Q: What surface of the target does the binder cover?

A: The target is a TonB C-terminal domain-containing protein from Bacteroidota. The binder, a 76-residue minibinder, covers one side of a helix, the neighbouring strands and a positively charged loop. Every structure and binding outcome here comes from computation rather than experiment.

Q: Here is the target: MKNLIVLMAILIPLVSFSQSNTDGQILRKCEIMPAFGECVDAPMEDIYRCSSMALMEYVGAETKYPETALVSKTEGTIYLVFVVETDGSVNDVKVMRGIGDSEGAKALEEEALRVVKGLPNFRPGTEKGEAVRIEYILPVKFLL

And here is the starting binder: MINYEEFFELQKAKIEAENGEDFANKYMEYLKKTNKKKYEKLKEKYEKVKEELLKLSENEFIDKFFEIAVEVLEED

In silico complex, binder last:
Amino acid sequence: MKNLIVLMAILIPLVSFSQSNTDGQILRKCEIMPAFGECVDAPMEDIYRCSSMALMEYVGAETKYPETALVSKTEGTIYLVFVVETDGSVNDVKVMRGIGDSEGAKALEEEALRVVKGLPNFRPGTEKGEAVRIEYILPVKFLL
Amino acid sequence: MINYEEFFELQKAKIEAENGEDFANKYMEYLKKTNKKKYEKLKEKYEKVKEELLKLSENEFIDKFFEIAVEVLEED
Repeated sequence: MKNLIVLMAILIPLVSFSQSNTDGQILRKCEIMPAFGECVDAPMEDIYRCSSMALMEYVGAETKYPETALVSKTEGTIYLVFVVETDGSVNDVKVMRGIGDSEGAKALEEEALRVVKGLPNFRPGTEKGEAVRIEYILPVKFLL
Repeated sequence: MINYEEFFELQKAKIEAENGEDFANKYMEYLKKTNKKKYEKLKEKYEKVKEELLKLSENEFIDKFFEIAVEVLEED
């Protein structure tokens, strides 16, 4: 009887603390950053830079200048934020910073969102050998 | 229009920093060496708001400095 009561009291606070902190947290960095494309083969210290540059190049190649923005000659950089999930998929894509409220500006946001929502999977980031959720911020430049 | 190398270094400074002031110092050191014009603009904007930023949580400080830095990087 005494041992069961003590075990119940000890377990309650420990379970609450350890479970919630790890499963849902989105990190800004980890030991081995997510790798995009051929950057999986880069030296560990180069993965983040390699992936960032490769990602910007990939997105630049995939974007199409929307007709609305082209006709209005709307230019600028759309800043997106997204999560690289523990399975390497891209999720939670949002516009962090746009360029205005015009129809052209909104069209650029929509195109940036389309491309980033369609990104191929990353190799997930890891912390102490376990996959983690990592925040990524990406500029998408539209220049005529 | 944003320069991709300047933006990458901003993200790198954010990731490597221990806190908000360290983030600001690391990035301004980079700009001082690579783009004095943008360094002077960022320093001016940062100094105007630094006291207010110091009252925020570290995450809020970092997010606000990042936003200010992006504004400067977008300028000519």

How do they meet?

A: The binder's first helix sets Tyr4, Phe7 and Phe8 against the target's helix and strands. Its fourth helix reaches the strands through Phe66, Val70 and Glu74. This design is the first parent, meaning the best so far, against which each candidate is compared.

Q: If the parent acquires Glu5Gln and Asp63Glu, which way does binding move?

A: Downward, the prediction says. Binder Glu5, in the first helix, loses its salt bridge to target Arg49, and Asp63, in the fourth, loses its bridge to target Arg28. Glutamine lacks the charge, while the longer glutamate may be poorly placed. Either loss could be responsible.

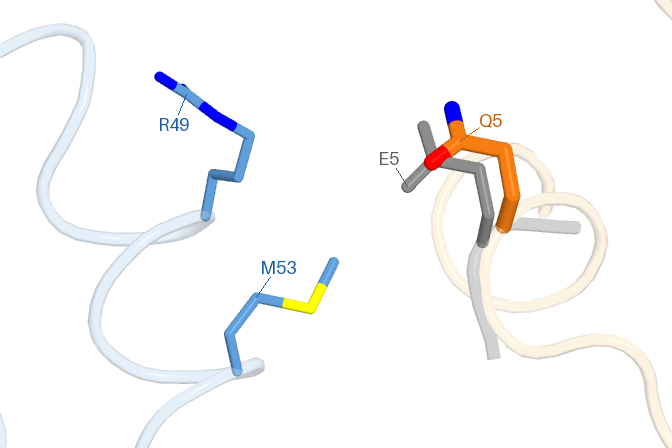
Glu5Gln beside target Arg49 and Met53, with the old side chain gray, the new one orange and target residues blue. In every panel, a dashed line is a polar contact in that particular model; the text follows the consensus of the predictions, so the two can differ.

Q: What is the net effect of Ile2Arg with Gln11Tyr?

A: A large predicted loss, with no reliable pose. In the parent, Ile2 in the opening loop rests on target Thr77 and Tyr79, and Gln11 in the first helix hydrogen-bonds to the backbone of target Ile137. An added charge or a bulky ring could disturb this fit.

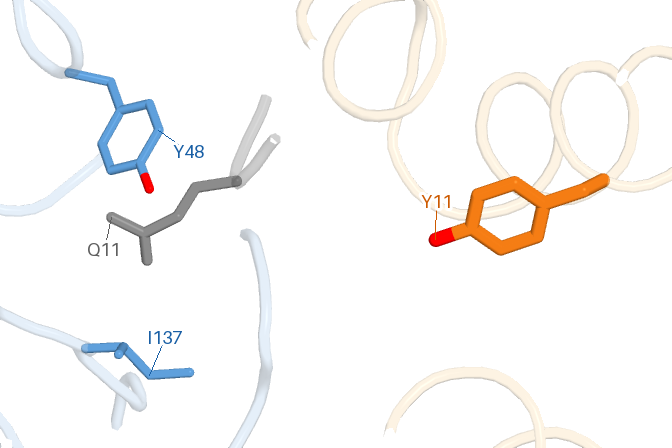
Gln11Tyr laid onto the parent's pose, near target Tyr48 and Ile137.

Q: Is Val70Ile with Glu71Asp favourable?

A: Yes, it is predicted to be favourable. In the fourth helix, Ile70 keeps valine's contacts with target Tyr79 and Arg97, perhaps filling the space better. Glu71 only grazed that arginine, whereas the shorter Asp71 forms a salt bridge with it. The credit cannot be divided, and both mutations enter the parent.

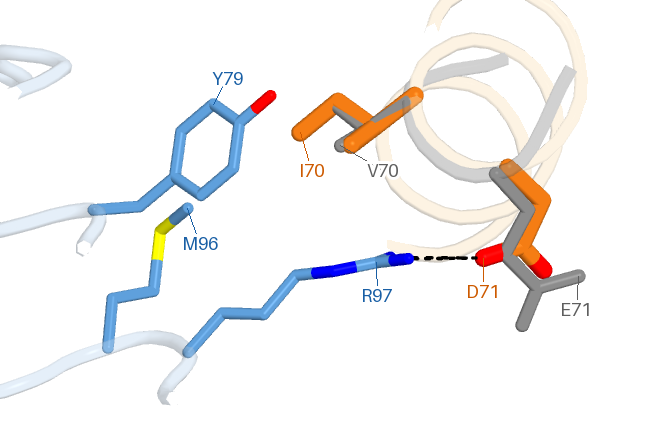
Val70Ile and Glu71Asp with target Tyr79, Met96 and Arg97.

Q: Do Phe8Gln and Ile15Glu cost anything?

A: Yes, much predicted binding is lost, and no dependable pose emerges. Binder Phe8 lay against target Tyr48, Arg49, Ser52 and Met53, and Ile15 against target Lys29 and Tyr48. Making both first-helix positions polar probably removes too much hydrophobic packing.

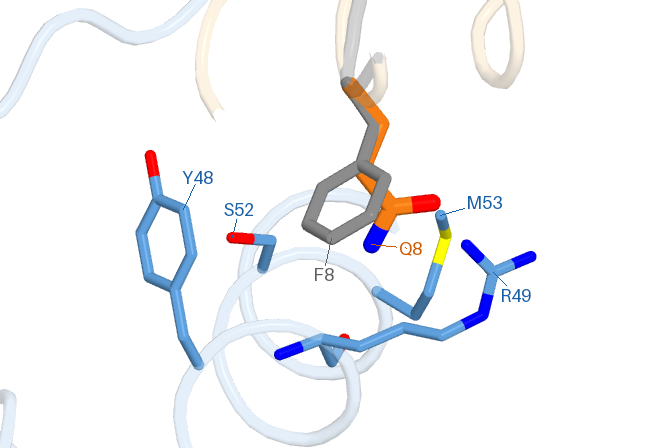
Phe8Gln laid onto the parent's pose, among target Tyr48, Arg49, Ser52 and Met53.

Q: Where does binding go with Phe7Glu and Glu74Leu?

A: Sharply downward in the model. Binder Phe7 covered target Tyr79, Ile137 and Pro139; glutamate loses the isoleucine and puts a charge on a largely nonpolar patch. Leu74 cannot make Glu74's hydrogen bond to target Tyr79 and loses the packing there too.

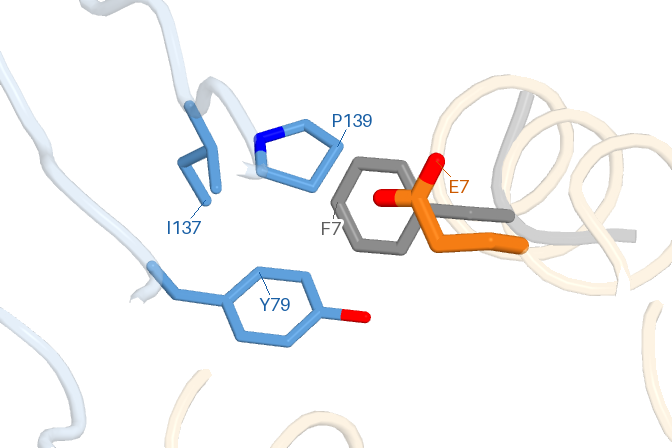
Phe7Glu with target Tyr79, Ile137 and Pro139.

Q: What is the net result of Phe8Leu with Asn59Gln?

A: No net effect is predicted, so the parent stays. Leu8 gives up target Tyr48 and Ser52, keeps Arg49 and Met53, and gains Met56, suggesting that another sizeable hydrophobic residue can serve. In the fourth helix, Gln59 merely brushes target Arg28, which asparagine lay against.

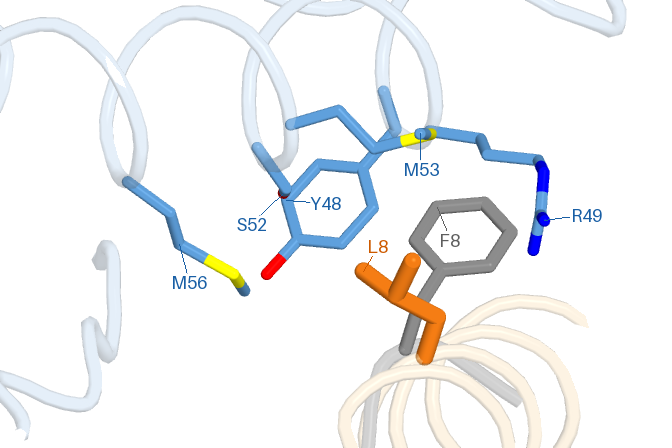
Phe8Leu with target Tyr48, Arg49, Ser52, Met53 and Met56.

Q: Are Phe8Ala and Glu74Tyr favourable together?

A: No, they are predicted to be strongly unfavourable. Ala8 reaches only target Arg49 and Met53, while Tyr74 leaves target Tyr79 for Lys141. The binder shifts, and its opening loop loses contacts. Alanine is probably too small, though the missing Glu74 hydrogen bond may also matter.

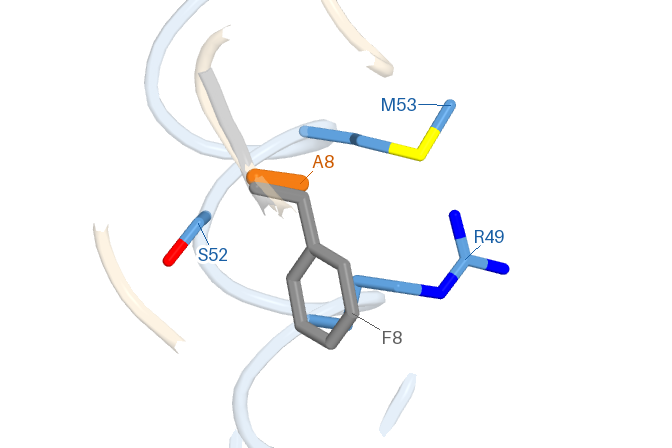
Phe8Ala near target Arg49, Ser52 and Met53, with the old binder laid onto the new pose.

Q: Is there a cost to Tyr4Met with Asp63Glu?

A: Yes, a large one in predicted binding. Met4 still touches target Met56, Pro139 and Lys141, but loses tyrosine's hydrogen bond to the Lys141 backbone. Glu63 again fails to bridge to target Arg28, so the blame cannot go to methionine alone.

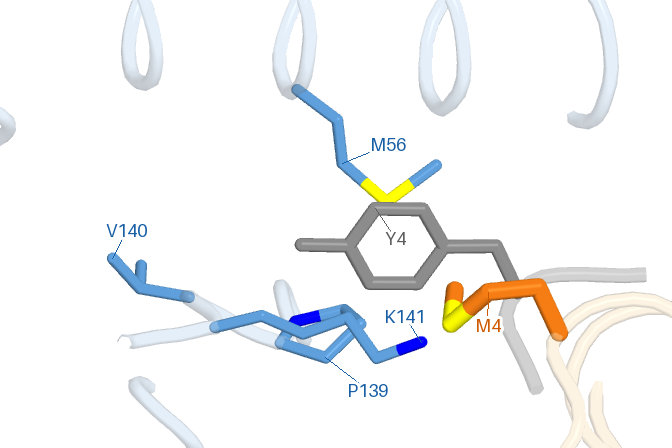
Tyr4Met with target Met56, Pro139, Val140 and Lys141.

Q: Which direction does binding take with Glu5Val and Ile70Lys?

A: Far downward, by prediction, and the pose becomes uncertain. Valine cannot keep Glu5's salt bridge to target Arg49. Lysine replaces a hydrophobic contact with a positive charge where Ile70 met target Tyr79 and Arg97, plausibly repelling the arginine.

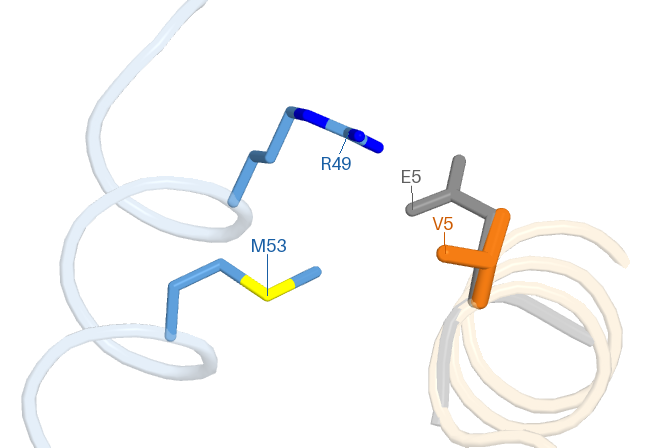
Glu5Val laid onto the parent's pose, near target Arg49 and Met53.

Q: What do Lys14Arg and Glu16Asn do on balance?

A: They give a predicted net gain. In the first helix, Lys14 scarcely reached target Glu135 and Ile137. Arg14 forms a salt bridge with that glutamate and lies against target Arg28, despite their like charges. Glu16 had no lasting contact, but Asn16 hydrogen-bonds to target Lys29. These links probably outweigh the loss of binder Tyr4's hydrogen bond, and both mutations join the parent.

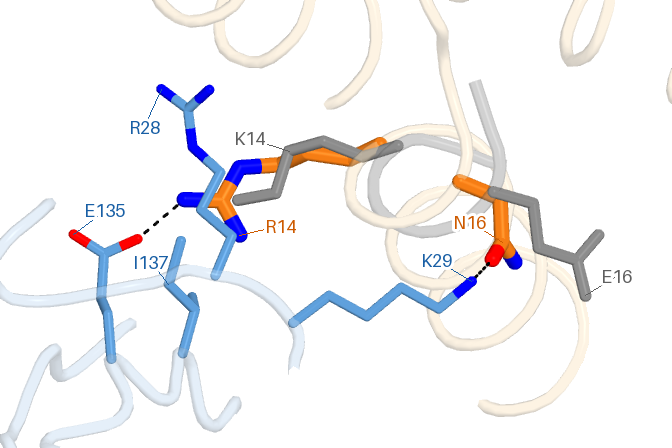
Lys14Arg and Glu16Asn with target Arg28, Lys29, Glu135 and Ile137.

Q: Is Gln11Lys with Glu67Arg a favourable change?

A: It is predicted to be neutral. Lys11 keeps the hydrogen bond to target Ile137's backbone, adds one to Ser52 and leans on Tyr48. In the fourth helix, Arg67 trades glutamate's salt bridge with target Arg97 for a hydrogen bond to Met96's backbone. Gains and losses may cancel, and the parent stays.

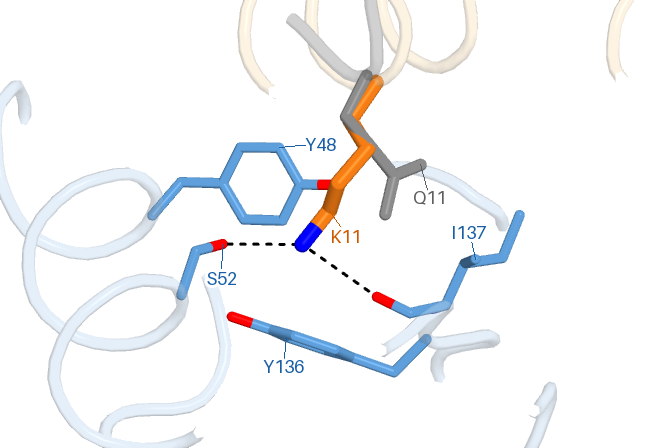
Gln11Lys with target Tyr48, Ser52, Tyr136 and Ile137.

Q: Do Lys12Ala and Phe66Tyr cost any binding?

A: No, predicted binding holds, and the parent is unchanged. Binder position 12 hardly meets target Tyr48 with either side chain. Tyr66 covers target Met96 and Ile137 as phenylalanine did, so the added hydroxyl seems tolerated.

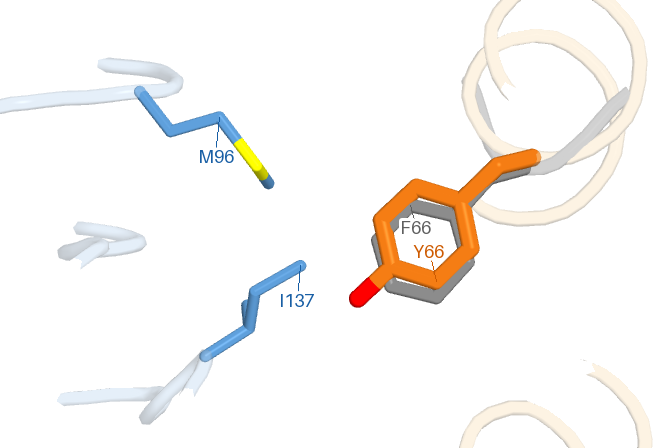
Phe66Tyr with target Met96 and Ile137.

Q: Which way do Arg14Glu and Glu74Val move binding?

A: Steeply downward in the prediction, with no trustworthy pose. Glu14 would face target Glu135 with a like charge in place of a salt bridge. Val74 cannot hydrogen-bond to target Tyr79. Either could unseat the binder.

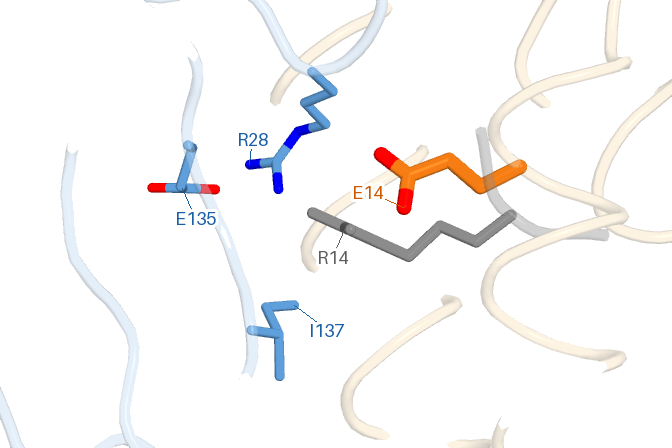
Arg14Glu laid onto the parent's pose, near target Arg28, Glu135 and Ile137.

Q: What is the overall effect of Phe8Leu with Glu74Met?

A: A large computed loss. Leu8 contacts target Arg49, Met53 and Met56, just as when it was tolerated in an earlier parent. That points toward Met74, which rests on target Tyr79 and Arg97 but lacks glutamate's hydrogen bond to the tyrosine.

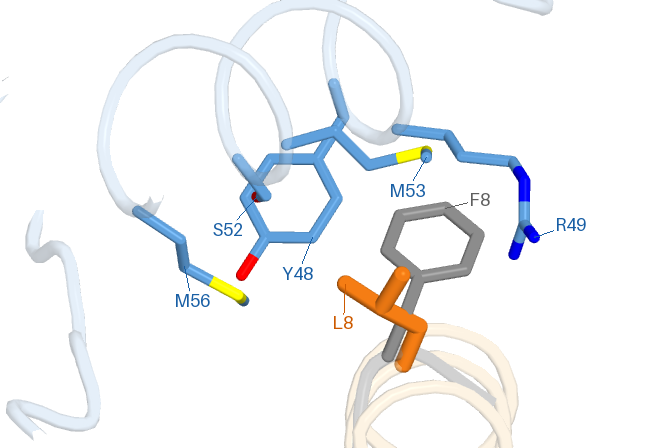
Phe8Leu among target Tyr48, Arg49, Ser52, Met53 and Met56.

Q: Is Phe8Gln with Ile62Leu favourable?

A: No, the model finds it very unfavourable. In the fourth helix, Leu62 keeps isoleucine's contact with target Arg28. Gln8, however, only skims target Arg49, Ser52 and Met56, and binder Glu5 loses its salt bridge. The polar residue at position 8 is the likelier cause.

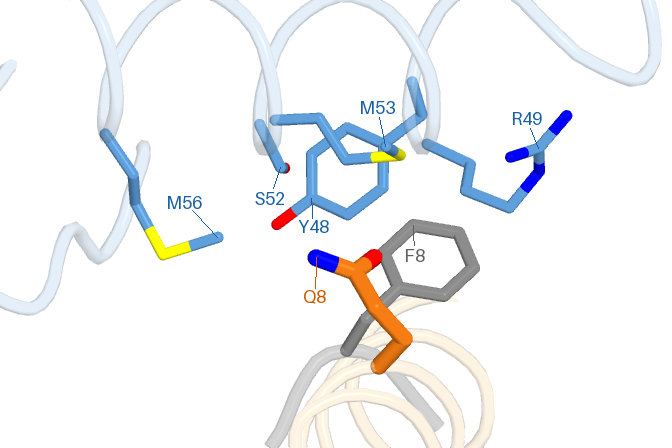
Phe8Gln with target Tyr48, Arg49, Ser52, Met53 and Met56.

Q: Do we lose anything with Glu5Asp and Phe8Tyr?

A: No, binding is expected to hold about level. Tyr8 keeps a ring against target Tyr48, Arg49 and Ser52, though it loses Met53. The shorter Asp5 only grazes target Arg49, so that salt bridge appears dispensable here.

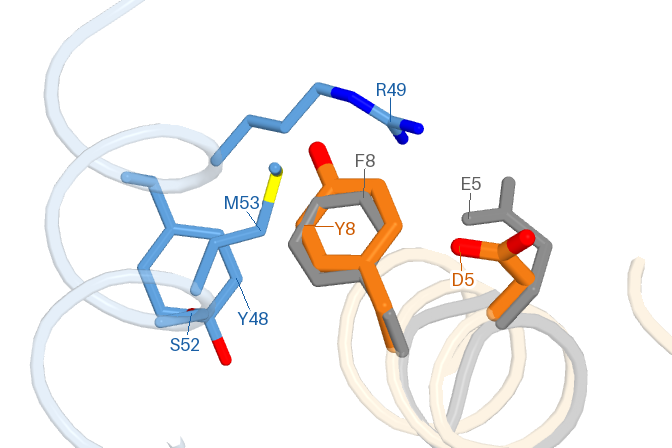
Phe8Tyr and Glu5Asp with target Tyr48, Arg49, Ser52 and Met53.

Q: Which design is best overall?

A: The parent carrying Lys14Arg, Glu16Asn, Val70Ile and Glu71Asp, which is predicted to bind far better than the start. Its sequence is: MINYEEFFELQKARINAENGEDFANKYMEYLKKTNKKKYEKLKEKYEKVKEELLKLSENEFIDKFFEIAIDVLEED

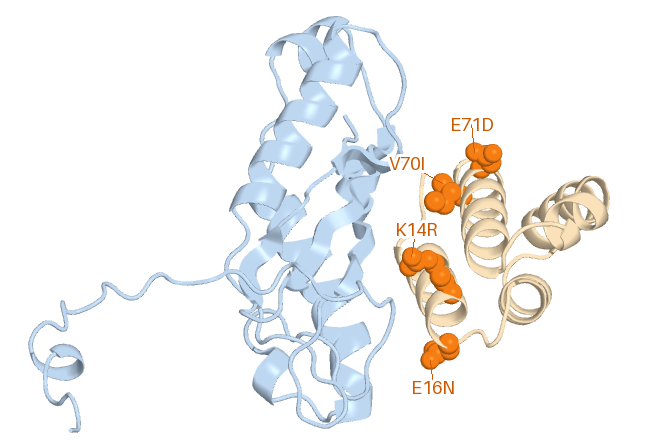
The final complex, with the target pale blue, the binder pale orange and the changed side chains as orange spheres.

Q: What does this target want from a binder?

A: The predictions favour a hydrophobic centre ringed by well-placed polar groups, although mutations came in pairs, so each position's role is inferred. Binder position 8 suits phenylalanine, tyrosine or leucine against the target helix. Tyr4, Phe7, Ile15, Ile70 and an aromatic residue at 66 extend the packing.

Around that centre, the predictions favour binder Arg14 facing target Glu135, Asn16 by target Lys29, and Asp71 by target Arg97. Glutamine or lysine at binder position 11 can reach the backbone of target Ile137. Binder Glu74 looks worth keeping for its hydrogen bond to target Tyr79, since every candidate replacing it fares far worse.

They argue against a tiny or strongly polar residue at binder position 8, negative charge at 7, 14 or 15, and positive charge at 70. Arginine at 2, methionine at 4, tyrosine at 11 and glutamate at 63 also appear only in candidates predicted to bind less well.